The target is the murein DD-endopeptidase MepH from Gammaproteobacteria.

Target sequence: MATTPASPAPAPRAAMRLARLLPLAMLLTLAGCAGPQLATRDAEGLSMDRAMILSEARQSLGTPYRFGGTDASGLDCSGLVQRVYSRAGISVPRTSRRQFARLPPIDEARPGDLLFFDTAGGGDASHVGIYLGDGEMIHAPGRGRRVSVTSLALDYWQERFLGAAAPAP

Starting minibinder sequence: MELEEMNPLQLVEEALKVNAAIGEDLATMMDAVKKSDKLGEEEKKKILKILEEISKEEKEVSKALQKLKKKVEAAQ

All structures and binding effects here are computed, and none is measured.

## Step 1: G23F and E24I

Both swaps sit on the binder's first helix. Gly23 only grazes target Tyr156, while Glu24 hydrogen-bonds to target Thr150 and rests against Tyr156 and Trp157. Bearing these swaps, the binder is predicted to bind much less strongly.

Both new side chains meet Tyr156, and Ile24 keeps Trp157, but the Thr150 bond goes. Binder Lys17 also loses its bond to target His127, and other contacts shift. The added bulk may unsettle the helix, though neither swap can be blamed alone. The starting design remains the baseline.

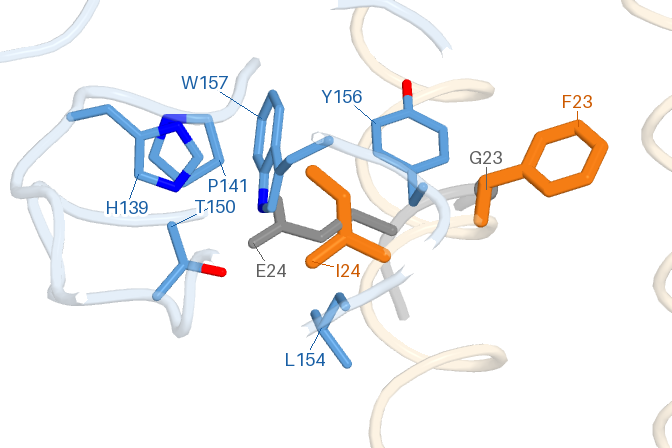
E24I and G23F near target Thr150, Tyr156 and Trp157, with old side chains gray, new ones orange and target residues blue. The close-ups each come from a single predicted structure, whose polar contacts are dashed; only those that persist from model to model count as bonds in the text.

## Step 2: L3A, E13K and E14H

Binder Leu3, in the opening loop, lies against target Arg143. On helix 1, Glu13 brushes target Phe67, and Glu14 contacts Phe67, hydrogen-bonds to Tyr65 and forms a salt bridge with Arg143. The computed outcome for target engagement is a large loss.

No reliable pose emerges. Removing two acids and a leucine plausibly leaves Arg143 without its partners. The swaps are dropped.

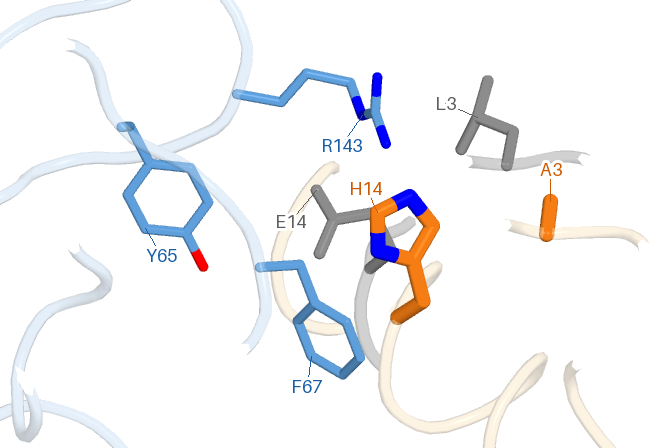
E14H and L3A with target Tyr65, Phe67 and Arg143.

## Step 3: L16A and A27M

Binder Leu16 leans on target Ala120, and binder Ala27 on target Tyr156. The model suggests that the pair leaves affinity lower than before.

Ala16 hardly reaches Ala120, while Met27 touches both Asp155 and Tyr156. The cost could come from thinner packing at 16, crowding at 27, or both. The baseline stands.

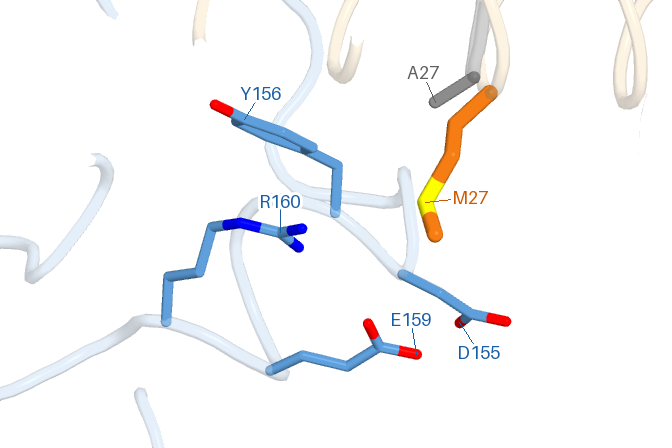
A27M beside target Asp155 and Tyr156.

## Step 4: G23Q

Binder Gly23, with no side chain, makes only glancing contact with target Tyr156. The predicted interaction with the target benefits from this swap.

Gln23 lies against Tyr156 and hydrogen-bonds to target Arg160, and binder Ala21 picks up target Pro141. Glutamine probably helps by offering both a packing surface and a polar tip, and it also favors a helix more than glycine does. This variant becomes the baseline.

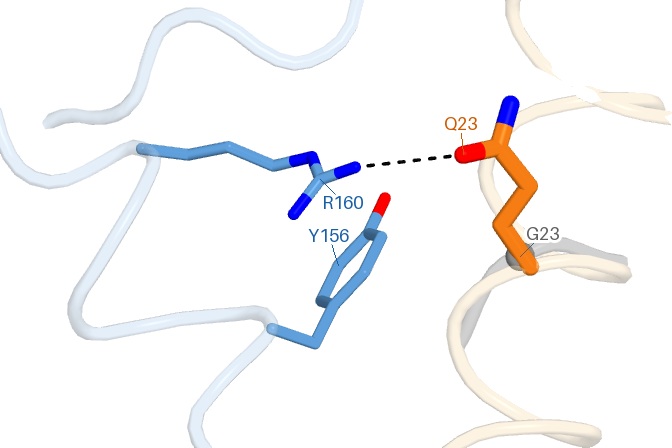
G23Q with target Tyr156 and Arg160.

## Step 5: V18Y

Binder Val18 sits on helix 1, just within reach of target Arg143 and Arg145. Bearing V18Y, the binder is expected to bind with about the same strength.

Tyr18 settles against Arg143, while binder Lys59 comes near the like-charged target Arg160. These effects may cancel, or both may be small. Valine stays.

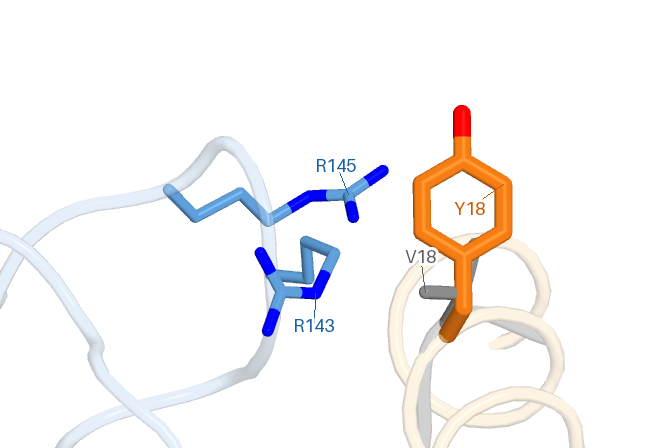
V18Y with target Arg143 and Arg145.

## Step 6: Q23G, S62Q and Q66R

Binder Gln23 engages target Tyr156 and Arg160. On helix 2, Ser62 skims target Ala120, and Gln66 bonds to the Ala120 backbone and touches Gly121. The predicted outcome is a loss.

Gln62 now bonds to the backbone of target Thr119 and meets Ala120, while Arg66 bonds to the Gly121 backbone. Gly23, however, gives up the contacts gained in step 4, which may outweigh whatever helix 2 adds. The baseline is unchanged.

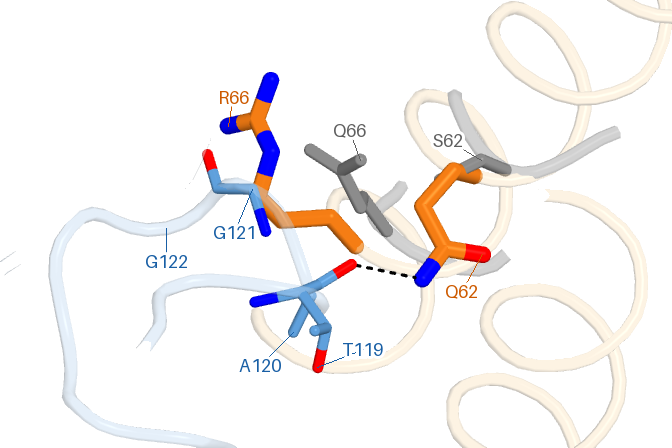
Q66R and S62Q along the target loop from Thr119 to Gly122.

## Step 7: D25E and A27S

Binder Asp25 forms a salt bridge with target Arg145, and binder Ala27 rests on target Tyr156. The model suggests that these swaps leave affinity far lower.

Glu25 keeps the bridge, binder Glu24 forms one too, and Ser27 still touches Tyr156. Yet binder Ala21 loses target Pro141 and Arg145. The longer acid may displace the arginine, or a hydroxyl may suit the aromatic ring less than a methyl does. Neither swap is kept.

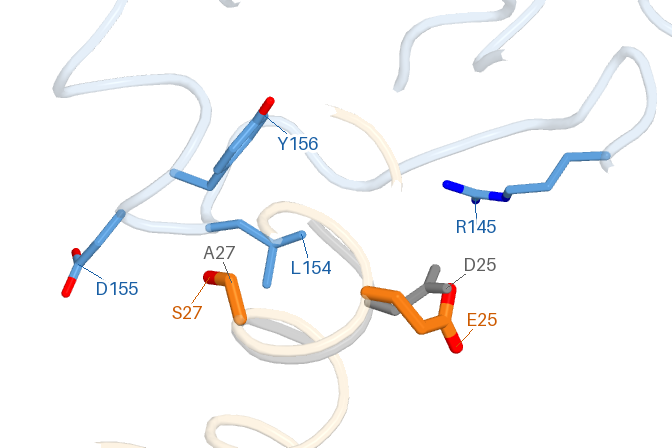
A27S and D25E with target Arg145 and Tyr156.

## Step 8: A20L, E24F and D31F

Binder Ala20 touches target Thr119 and bonds through its backbone to Tyr156. Binder Glu24 engages target Thr150, Tyr156 and Trp157, and binder Asp31 lies on target Leu154. The modelled interaction suffers badly.

The binder cannot be placed with confidence. Three larger side chains on one face may keep the helix from seating. All are discarded.

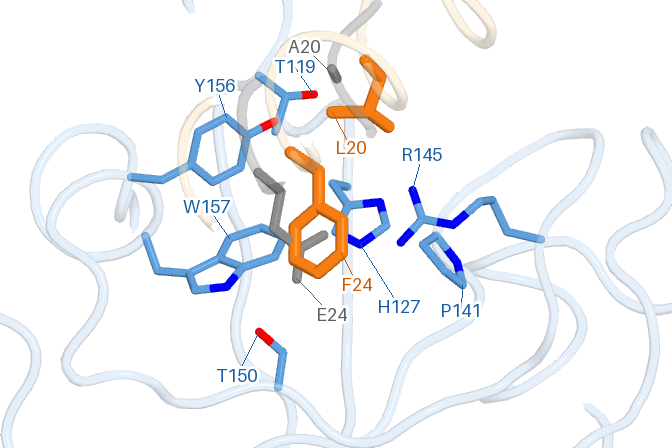
E24F and A20L among target Thr119, Thr150, Tyr156 and Trp157.

## Step 9: Q66R

Binder Gln66 hydrogen-bonds to the backbone of target Ala120 and contacts Gly121. Bearing Q66R alone, the binder is predicted to bind far less strongly.

The pose changes, and Arg66 forms salt bridges with target Asp155 and Glu159. Those acids may draw it away from the loop. It stayed at the loop in step 6, so its behavior seems to depend on the surrounding sequence. The baseline keeps Gln66.

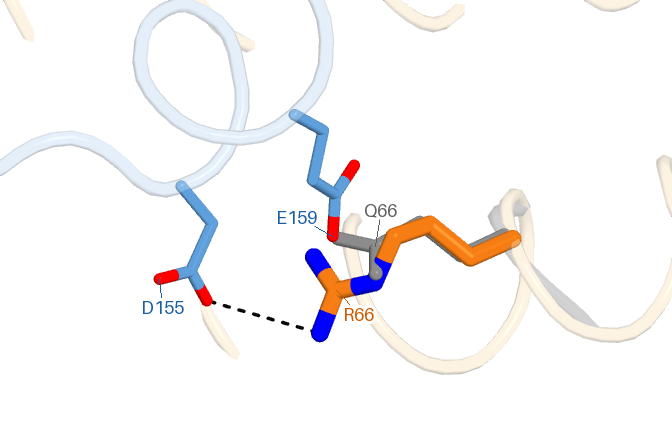
Q66R with target Asp155 and Glu159, shown with the two binders superposed.

## Step 10: A21Y and D31S

Binder Ala21 nestles against target Pro141 and Arg145, and binder Asp31 meets target Leu154. The computed outcome for engagement is a heavy loss.

There is no dependable pose to inspect. Tyrosine may be too large for the space alanine fills, although the shorter side chain at 31 could contribute. The baseline holds.

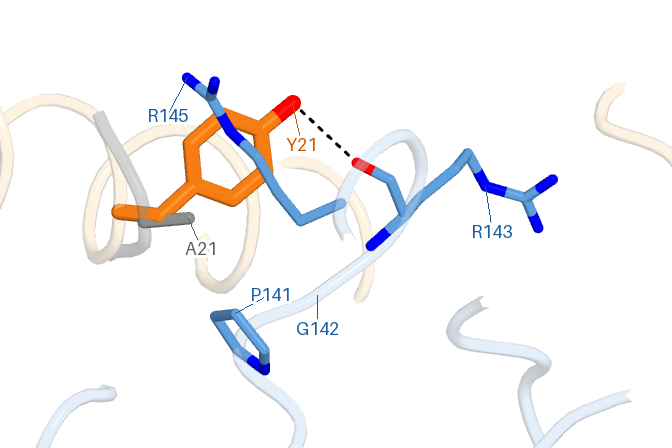
A21Y with target Pro141, Arg143 and Arg145.

## Step 11: A27G

The methyl group of binder Ala27 sits against target Tyr156. The model suggests that A27G leaves affinity much lower than before.

Gly27 loses Tyr156 and only brushes target Leu154. Binder Ala21 slips off target Pro141, although Ser62 gains a bond to the Ala120 backbone. Alanine probably supplies both a close nonpolar fit and helix stability, a reading consistent with the methionine and serine variants. Ala27 stays.

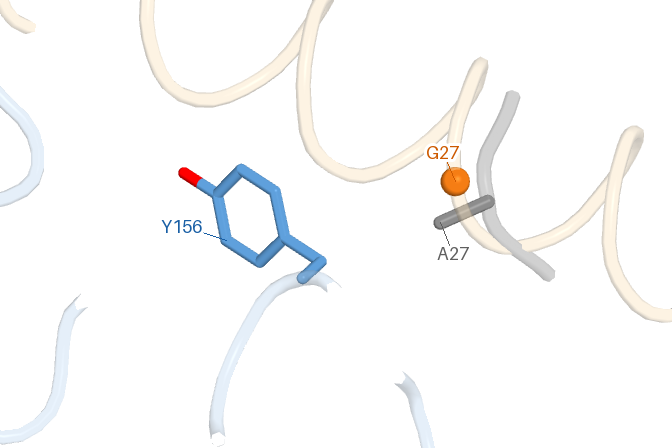
A27G next to target Tyr156.

## Step 12: A15L

Binder Ala15, on helix 1, has no lasting contact with the target. The predicted interaction suffers severely.

Leu15 makes no lasting contact either, but the binder docks differently. Contacts at this position do not explain the result; leucine may disturb the binder's own packing. The swap is dropped.

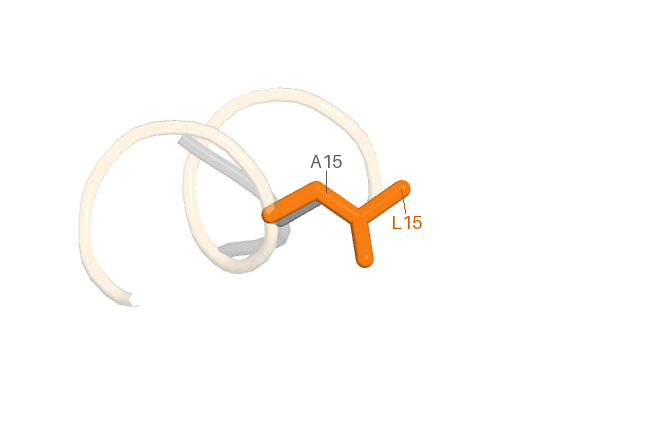
A15L with the two binders superposed and no target residue near enough to draw.

## Step 13: T28I, S62Q and Q66R

Binder Thr28 grazes target Leu154, and binder Ser62 grazes target Ala120. Binder Gln66 bonds to the Ala120 backbone and touches Gly121. Bearing these swaps, the binder is predicted to bind more strongly.

Gln62 bonds to the backbone of target Thr119 and lies on Ala120, Arg66 runs along Gly121 and Gly122, and Ile28 still hardly meets Leu154. Gln62 may anchor helix 2 so that Arg66 stays at the loop. The same pair appeared in step 6, so keeping Gln23 or adding Ile28 seems to matter too. All three swaps enter the baseline.

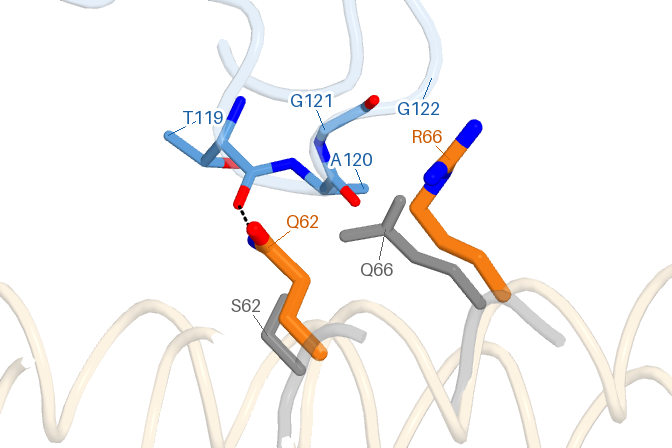
Q66R and S62Q with target Thr119, Ala120, Gly121 and Gly122.

## Step 14: L16M, I22V and Q62M

Binder Leu16 now only skims target Ala120, and binder Ile22 skims target Arg145. Binder Gln62 holds the Thr119 backbone and touches Ala120. The predicted outcome is essentially no change.

Met16 and Met62 both rest on Ala120, and Val22 remains peripheral. The bond to Thr119 disappears, as does binder Ala20's contact with it, while Arg66 gains a bond to the Ala120 backbone. These gains and losses may balance. The baseline stays.

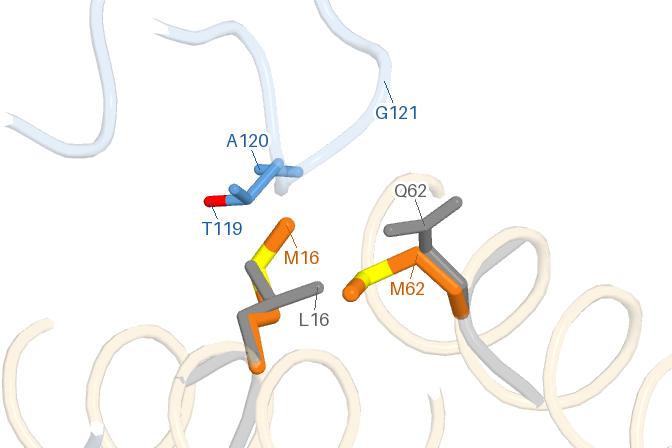
Q62M and L16M with target Thr119, Ala120 and Gly121.

## Step 15: Q23G and E24L

Binder Gln23 touches target Tyr156 and bonds to Arg160. Binder Glu24 bonds to target Thr150 and lies against Tyr156 and Trp157. The model suggests that the pair leaves affinity higher than before.

Both hydrogen bonds go, and Gly23 scarcely meets Tyr156, but Leu24 keeps both aromatic partners. Leucine may suit this patch because it avoids burying a charge. Since glycine trailed glutamine in step 4, Leu24 is the likelier source of the gain, though it is not tested alone. Isoleucine in step 1 differed in shape and had a bulky neighbor. Both swaps join the baseline.

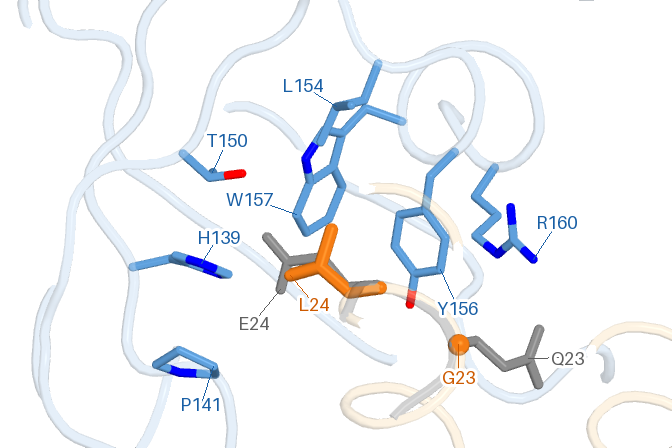
E24L and Q23G with target Thr150, Tyr156, Trp157 and Arg160.

## Step 16: E14K and L24F

Binder Glu14 bonds to target Tyr65, contacts Phe67 and pairs with Arg143. Binder Leu24 sits on target Tyr156 and Trp157. The computed interaction suffers greatly.

Phe24 additionally reaches target His139 and Pro141, but Lys14 retains only Phe67, and binder Met1 lets go of Phe67 and Arg143. Reversing the charge beside Arg143 probably loosens this end of the binder, though phenylalanine may also be too bulky. Neither swap is kept.

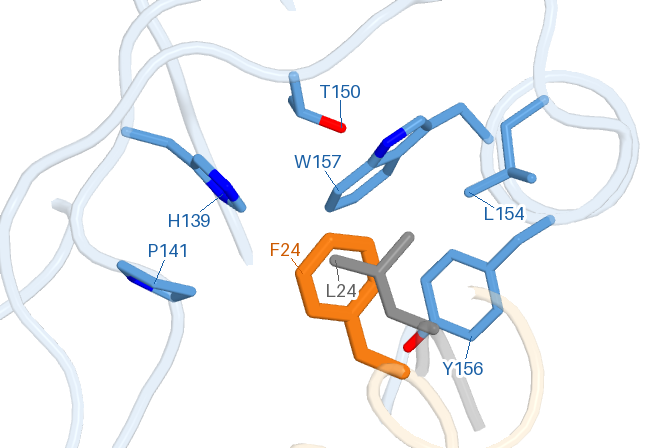
L24F among target His139, Pro141, Tyr156 and Trp157.

## Step 17: M1Y, A20M and A21Y

Binder Met1 lies on target Phe67 and bonds through its backbone to Phe67 and Arg143. Binder Ala20 meets target Thr119 and Tyr156, and binder Ala21 meets target Arg145. Bearing these swaps, the binder is expected to bind much less strongly.

Tyr1 keeps the same contacts, Met20 adds target His127, and Tyr21 hydrogen-bonds to Arg145. These contacts do not explain the loss, but steps 8 and 10 also hint that bulk at 20 or 21 is costly. The baseline holds.

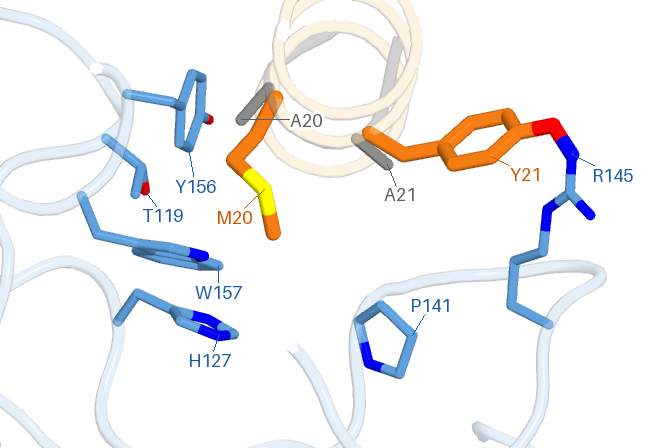
A20M and A21Y with target Thr119, His127, Arg145 and Tyr156.

## Step 18: L24K and Q62Y

Binder Leu24 rests on target Tyr156 and Trp157, while binder Gln62 bonds to the Thr119 backbone and touches Ala120. The predicted outcome for engagement is a large loss.

No trustworthy pose results. Lysine would bring positive charge to an aromatic patch near target Arg145, and tyrosine may fit the loop poorly. Both swaps are dropped.

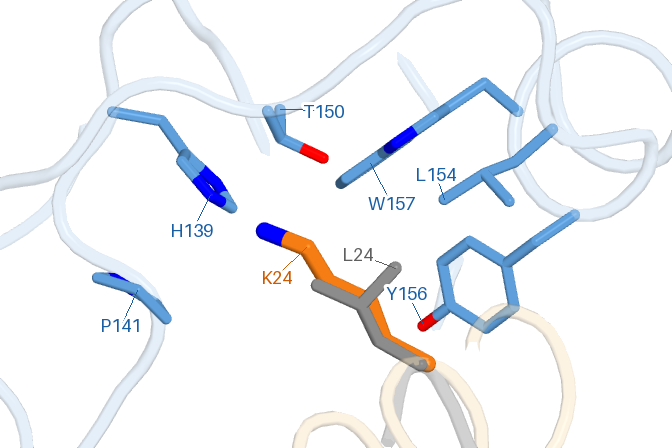
L24K with target Thr150, Tyr156 and Trp157, shown with the two binders superposed.

## The final design

The best design is the baseline from step 15, which differs from the start by E24L, T28I, S62Q and Q66R. It is predicted to bind far better than the start, with a confidently modelled interface.

Final sequence: MELEEMNPLQLVEEALKVNAAIGLDLAIMMDAVKKSDKLGEEEKKKILKILEEISKEEKEVQKALRKLKKKVEAAQ

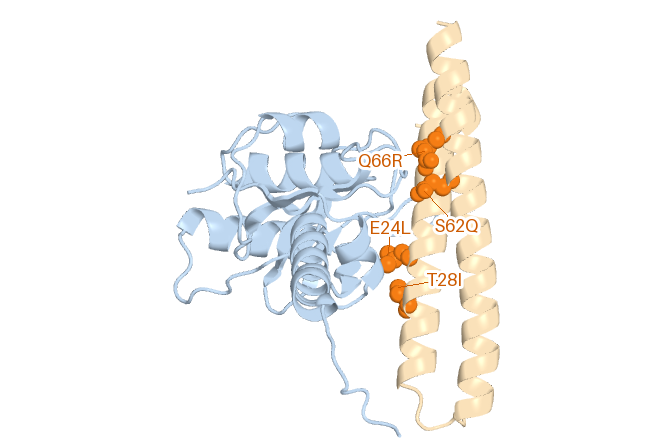
The whole final complex, with the target pale blue, the binder pale orange and side chains that differ from the start as orange spheres.

## What the predictions favor

The predictions favor a first helix lying close to the target, with leucine at binder position 24 against target Tyr156 and Trp157 and alanines at 20, 21 and 27. Glutamine at 23 helps alongside Glu24, but the best design does without it. Acids at binder positions 14 and 25 pair with target Arg143 and Arg145. Binder Met1, Met6 and Gln10 cover target Phe67, while Leu3 meets Arg143, Lys17 bonds to the Ser126 backbone and Asp31 touches Leu154.

On helix 2, the predictions favor long side chains along the target loop from Thr119 to Gly121: glutamine at 62, or methionine in one combination, together with arginine at 66.

They disfavor glycine at binder position 27, leucine at 15, and arginine at 66 as a lone swap. On the weaker evidence of combined swaps, they also argue against bulk at 20 and 21, phenylalanine or lysine at 24, and losing the acid at 14. Extra contacts alone do not reliably improve predicted binding to this target.